# Side-chain replacements in a minibinder against a SecA family protein

Target, a SecA family profile domain-containing protein from Bacteroidota: MLDFFGKTVAKLFGSKAEKDLKDVVPYVALINAEYAKLTGLTDDQLRQRTQEVRQQIDGKLAGLDGQIAGLQGQIDSQPQLDVAKKEQIFDQIDVLEKQRNKDLEAALTDALPQAFAIVKETARRYAQNGQLVVTATDADRDIARTKGNVTIQGDKAFSFSNHSF

Starting binder, 88 residues: DPVDDVFRLMRENPIIFADLAAGAEEEEEEEEDDDDDDEEEEDEELAERLLRMGSFDEDDILDLIFYRRFARKFKRFYRRRRRRRRRR

In silico complex, binder last:
């Protein structure tokens, strides 16, 4: 009985456009909520949000990445392992990579509203102000040596919108 | 393509996006470009359906369309950063 209703509902929502609608509609509220958190932030605080998103994603994968790196290191450090041993280690890595792909997909899906909101707010600030201004780090100073749209003035790094792009 | 402009902004603004944009590869998507045309038609149909629902204004609908395209490219962008395992 319940399977019959499920099949009937699935027929009604069988088009790809209908599946896409169901996948994206819940995110309106999420995107608006994440975006609202950013508009009052300084450019330094906006940058910090980007670092937090990356740390969130990397943190969810850290255990699996450590296990894979350990197994790859066994292969790299022991070039005289026999073929059967190497194949056993690669099979273990393949299992972990499959799980990692699943965990990464979930981590990226969880982070997407935040990442999109940061990109949206950054684009708004460039459109409104022509520039972003952060506290200069050594990395920013290195970037300014090679990128014409980043300049350093005192303790501040300026990133300019460039019309030629 | 507005989504490509967003990813260009991410690559060209390392002050904000260095942690998200690191390791992006910019030249290897040419064989899937034909699928992009189909996605644009699907996005237009999705936008029309959202407008007919009456629950979202035009700005929200544009955000959803850009979000959908951003989501696919962001996941691909992020996955390409990973160093590949050495083959046999």

The site is largely helical. Binder helices 1 and 2 meet target V119, T122, Y126 and nearby strand residues, while helix 3 lies against target L21. Binder helix 4 runs along a hydrophobic surface that includes target V24, V28, L108, L112 and F116, with charged residues at its margins.

All structures and all gains or losses in binding are computed, and none has been checked by experiment. Each design is compared with the template, the best sequence up to that point. Replacements always refer to the binder.

## 1. N-terminus and helices 2–4

D1→M/D19→P/E45→A/Y67→F is computed to be favorable. Binder D1 has no persistent partner, whereas methionine reaches target A123 and F165. In helix 2, P19 keeps the backbone hydrogen bond to target R54 and rests on T50 and Q51. In helix 3, A45 only grazes target A17. In helix 4, F67 retains the tyrosine's contacts with target Y27, I31, L112 and F116, suggesting that the hydroxyl is dispensable. Added nonpolar contact may explain the gain, although no replacement is tested alone. This design becomes the template.

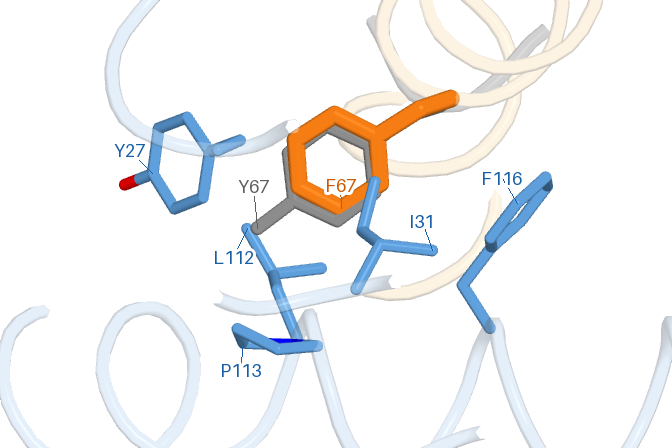
Y67→F beside target Y27, I31, L112 and F116, with the old side chain gray, the new one orange and target residues blue. The close-ups each come from a single predicted structure, whose polar contacts are dashed; the text follows the consensus of the predictions, so the two can differ.

## 2. Helix 1, the following loop and helix 4

D5→N/N13→Q/L64→R/F70→D scores far below the template and yields no reliable model of the complex. In the template, binder N13 hydrogen-bonds to target Y126, L64 covers target V24 and V28, and F70 lies on target L112, A115, F116 and V119. Placing charges on these two nonpolar patches is a plausible cause.

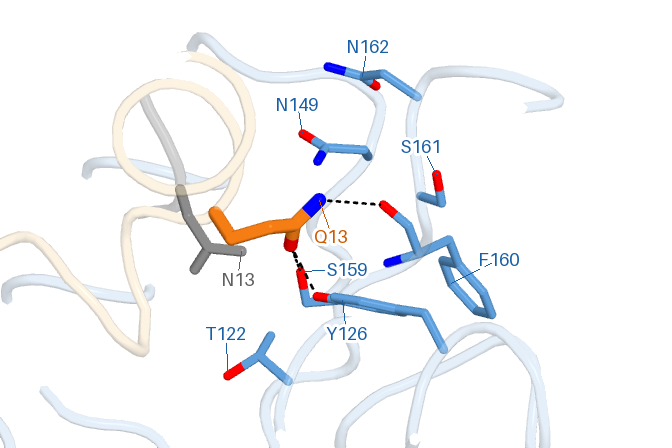
N13→Q near target T122, Y126, N149 and S159.

## 3. The helix 2 region and position 70

N13→S/I15→V/P19→A/F70→L is predicted to be strongly deleterious, with no dependable binding mode. Every side chain becomes smaller. Serine may fall short of target Y126, and leucine may underfill the surface around target F116, but the individual effects are unresolved.

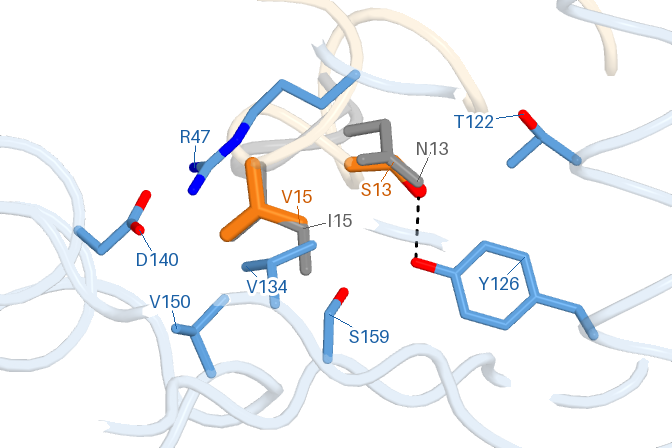
I15→V and N13→S near target R47, Y126, V134 and S159.

## 4. Position 78 in helix 4

Y78→F is predicted to be neutral. The tyrosine hydrogen-bonds to target D58 and contacts I57, L104 and L108. Phenylalanine cannot make that bond and settles against target R54 and L108. The hydroxyl apparently adds little, or new backbone hydrogen bonds to target N149 and R54 offset its loss. The template retains Y78.

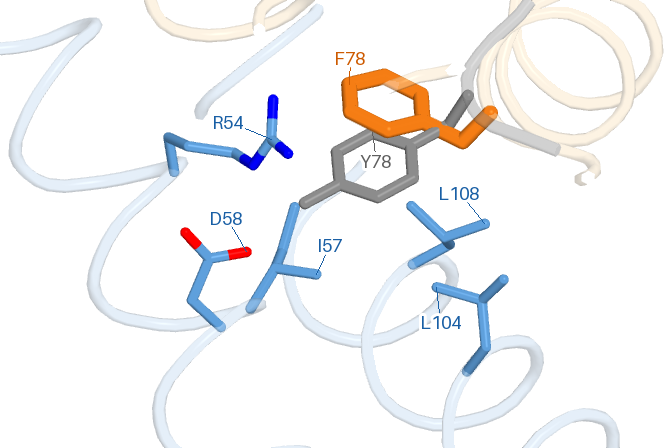
Y78→F among target R54, I57, D58, L104 and L108.

## 5. Helices 1, 3 and 4

E12→L/L46→Q/D60→F/R79→Y is computed to be highly unfavorable, and the binder cannot be placed with confidence. The replacements put a polar group where L46 meets target L21, and remove the side chains that form a hydrogen bond to target N32 (D60) and a salt bridge to target E105 (R79). Any of these could contribute.

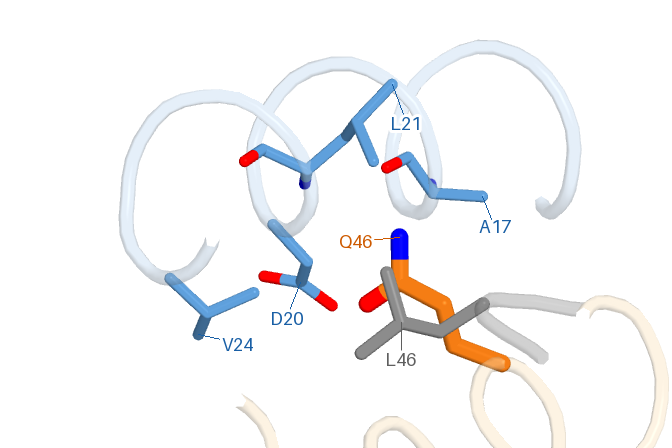
L46→Q, overlaid on the template's pose, with target A17, D20, L21 and V24.

## 6. Helices 2, 3 and 4

P14→V/I16→G/R49→Y/K75→W is expected to reduce affinity sharply, and no credible complex emerges. Glycine removes the side chain that rests on target R47 and L132 and, together with the loss of proline, may loosen helix 2. Tryptophan cannot reproduce the salt bridge from binder K75 to target E105.

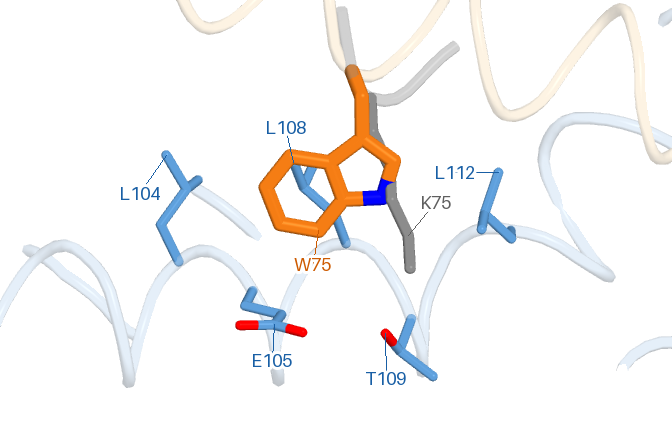
K75→W beside target E105, L108, T109 and L112.

## 7. Position 64 in helix 4

L64→F is expected to give a weaker binder. Leucine sits on target V24 and V28, whereas phenylalanine contacts L21. Binder L46 and M53 lose their contact with target L21, and binder F56 leaves target V25. The larger ring appears to displace its neighbors, so hydrophobicity alone seems insufficient here. L64 is kept.

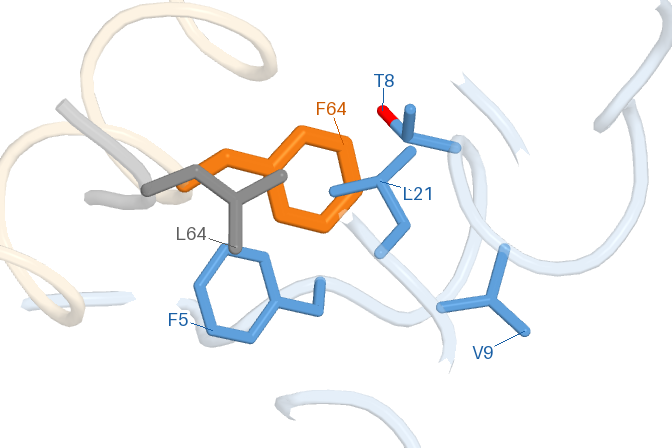
L64→F near target F5, T8, V9 and L21, with the template overlaid on the new pose.

## 8. Helices 2, 3 and 4

I15→K/A45→M/D63→Y/F70→M scores far below the template, leaving the binding mode undetermined. Lysine introduces a positive charge where binder I15 meets target V134, close to R47. Tyrosine eliminates the salt bridge from binder D63 to target K120, and methionine removes the ring lying on target F116. Their shares of the predicted loss are unknown.

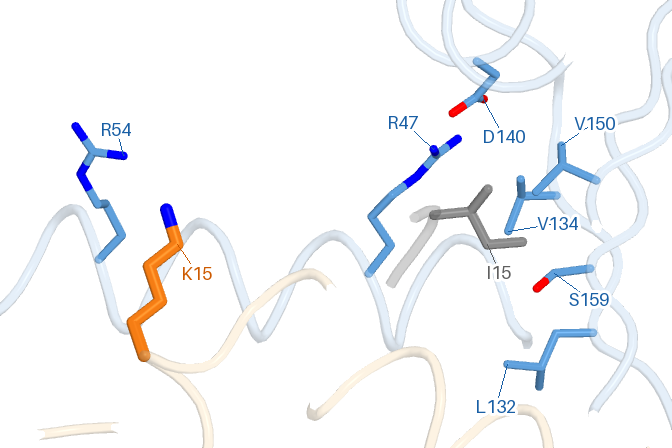
I15→K, overlaid on the template's pose, with target R47, L132, V134 and D140.

## 9. Helix 2, two loops and helix 4

I15→V/A22→E/S55→E/F74→L is expected to enhance affinity. V15 keeps contact with target V134 and S159 and adds V150, although the backbone hydrogen bond to R47 is absent in this model. Neither loop glutamate has a lasting partner. L74 only brushes target L108 and L112, on which the phenylalanine rests firmly. Elsewhere, binder P14 gains target K147 and binder F67 gains target P113.

These contacts do not clearly explain the gain. They do come with valine at position 15, which suggests that I15→V alone does not account for the result of design 3. All four replacements enter the template.

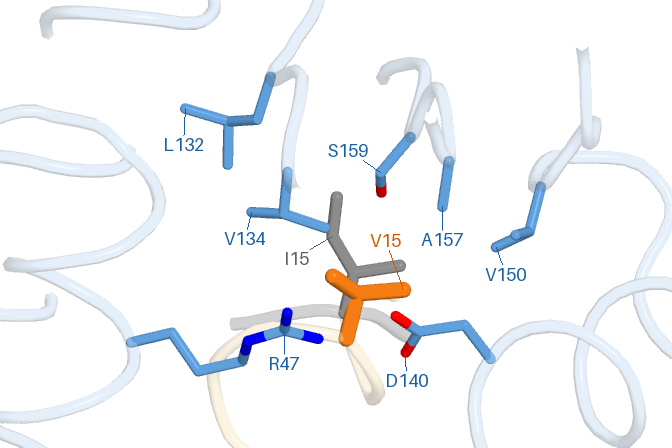
I15→V among target R47, V134, V150 and S159.

## 10. Helices 1 and 4

R8→H/E12→I/R68→T/A71→V is predicted to be severely deleterious, with no trustworthy placement on the target. In the template, binder E12 makes a backbone hydrogen bond to target N149, R68 contacts target V24, and A71 lies against target L112. Three β-branched residues may destabilize the helices, and valine may crowd a position that fits alanine.

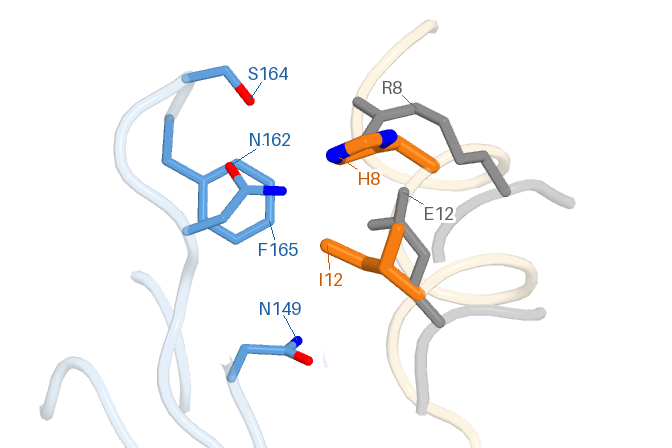
E12→I and R8→H near target N149, N162, S164 and F165.

## 11. Position 50 in helix 3

L50→I is computed to be unfavorable, so leucine stays. Both isomers contact target L21, and the local contacts offer no explanation. Isoleucine's lower helix propensity may matter, as may the loss of the distant hydrogen bond between binder K75 and target T109.

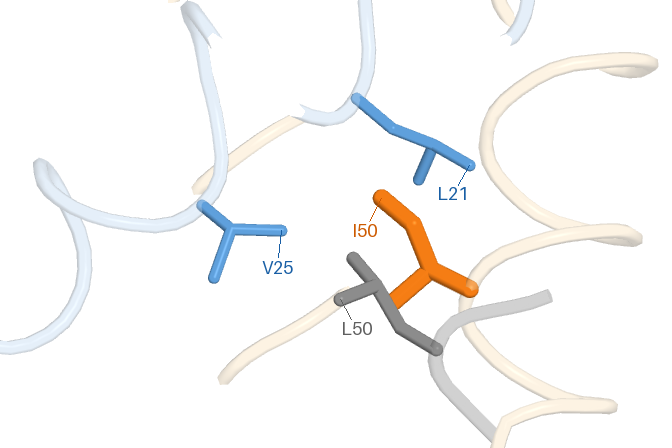
L50→I beside target L21 and V25.

## 12. Position 75 in helix 4

K75→N scores below the template and is not carried forward. Lysine lies along target L108, forms a salt bridge with E105 and hydrogen-bonds to T109. The shorter, uncharged asparagine retains only the L108 contact. The position probably needs both reach and a well-placed positive charge.

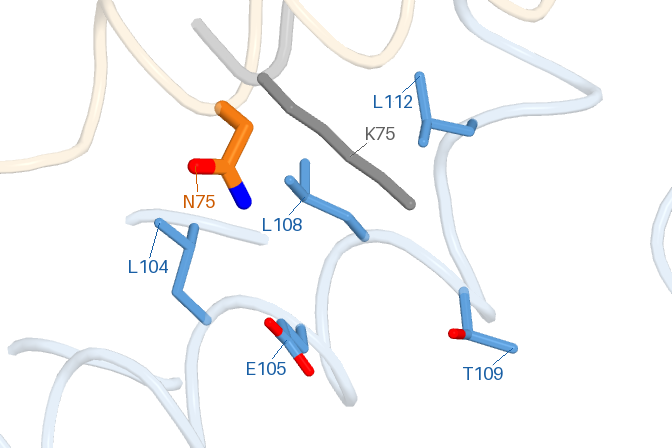
K75→N beside target E105, L108 and T109.

## 13. Helices 1 and 4

V6→E/F67→G/R81→K/R82→L is expected to be a much weaker binder, and its position on the target is uncertain. Glutamate brings a charge to the contact with target V119, and leucine forfeits the salt bridge to target E97. Glycine removes the ring that spans target Y27, I31, L112, P113 and F116, a likely but unisolated contributor.

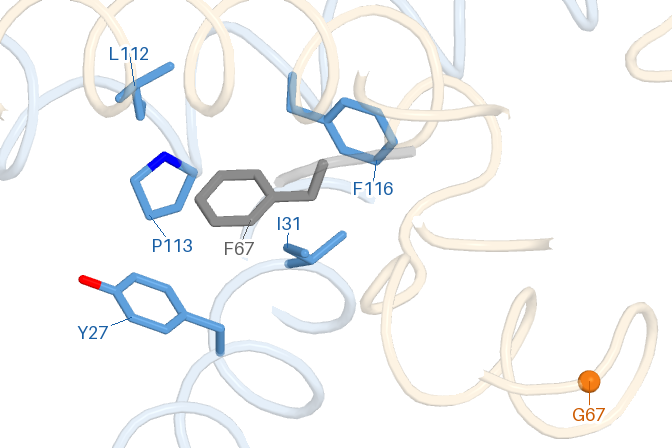
F67→G, overlaid on the template's pose, with target Y27, I31, L112 and F116.

## 14. Position 9 in helix 1

L9→F is predicted to be beneficial. Leucine contacts target T122, A123 and Y126. Phenylalanine gives up T122, keeps the others and extends to V119, H163 and F165. Binder M1 also gains target F116 and K120, and binder P2 gains target A123. This single replacement accounts for the improvement, probably because a broad ring better fills a site lined with aromatic residues. The design becomes the template.

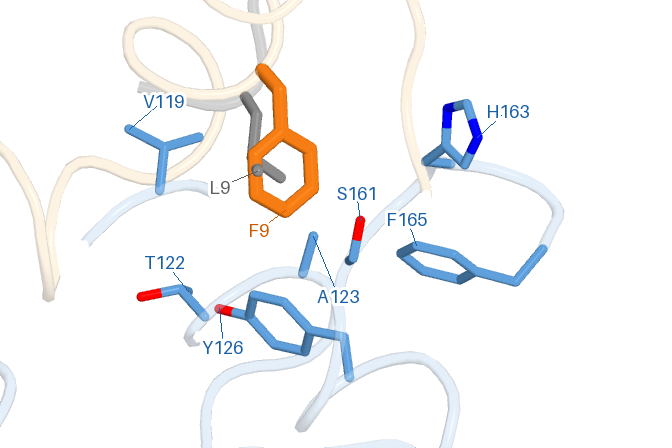
L9→F among target V119, A123, Y126, H163 and F165.

## 15. Helices 1, 2 and 4

E12→D/L20→V/D63→E/K75→R is computed to be strongly unfavorable, although every replacement is conservative. D12 gains hydrogen bonds to target N149 and H163, and E63 preserves the salt bridge to target K120. However, V20 only skims target R54, where leucine covers T50, V53 and R54. R75 still pairs with target E105 but loses T109 and L112. These losses may outweigh the new bonds, suggesting that shape matters even when charge is preserved.

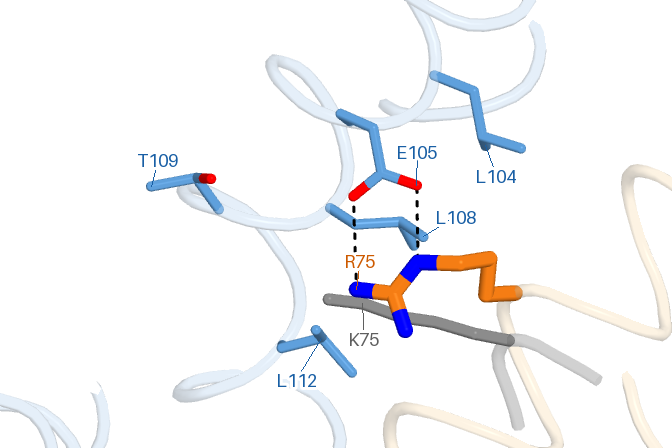
K75→R beside target E105, L108, T109 and L112.

## 16. Position 49 in helix 3

R49→A scores about level with the template, which keeps arginine. The salt bridge to target E18 disappears, and alanine contacts target L21 instead. Either the ion pair contributes little, as is common at an exposed edge, or the new contact compensates.

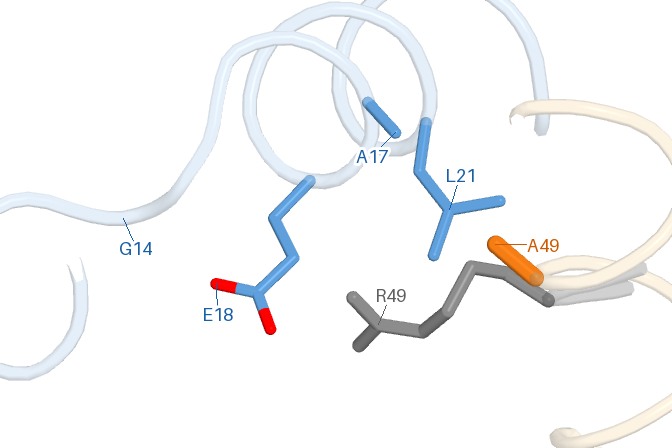
R49→A near target A17, E18 and L21.

## 17. Helix 2, the following loop and helix 4

V15→Y/E25→D/F67→Y/F70→Y is expected to reduce affinity greatly. Y15 keeps valine's contacts with target I143, V150 and S159 and hydrogen-bonds to R47 and D140. Position 25 remains without a partner. Y67 and Y70 preserve the phenylalanine contacts, with Y70 adding target V119, while binder M1 loses target F116 and K120. The contacts do not readily explain so large a drop. Burying hydroxyls on a nonpolar surface is one possible cost.

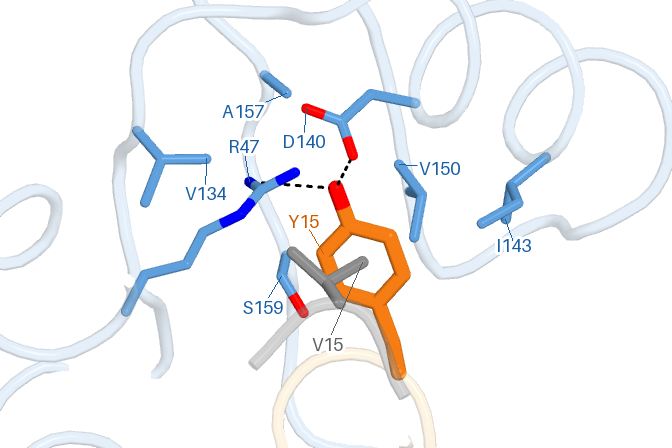
V15→Y among target R47, D140, I143, V150 and S159.

## The final design and what the target favors

Design 14 is the best overall. It scores far above the starting binder and has a confidently modelled interface. It carries D1→M/L9→F/I15→V/D19→P/A22→E/E45→A/S55→E/Y67→F/F74→L.

Final sequence: MPVDDVFRFMRENPVIFAPLAEGAEEEEEEEEDDDDDDEEEEDEALAERLLRMGEFDEDDILDLIFFRRFARKLKRFYRRRRRRRRRR

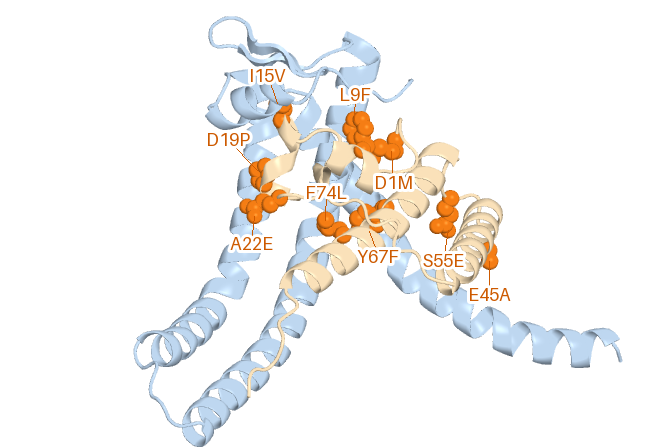
The final complex, with the target pale blue, the binder pale orange and side chains that differ from the start as orange spheres.

The predictions favor nonpolar side chains matched in size to each patch. Single replacements give the clearest evidence: phenylalanine at binder position 9 against target Y126, H163 and F165, leucine at 50 against target L21, leucine at 64 against target V24 and V28, and lysine at 75 to reach target E105 and T109. The hydroxyl at binder position 78 and the charge at 49 appear optional.

Grouped replacements give less certain support for keeping binder F67 and F70 on the surface around target L112 and F116, and V15, I16 and L20 in helix 2. The same holds for binder N13, bonded to target Y126, and an acidic residue at 63 facing target K120. The predictions argue against charges or glycine at hydrophobic contacts, extra bulk at position 64, and assuming that chemically similar side chains are interchangeable.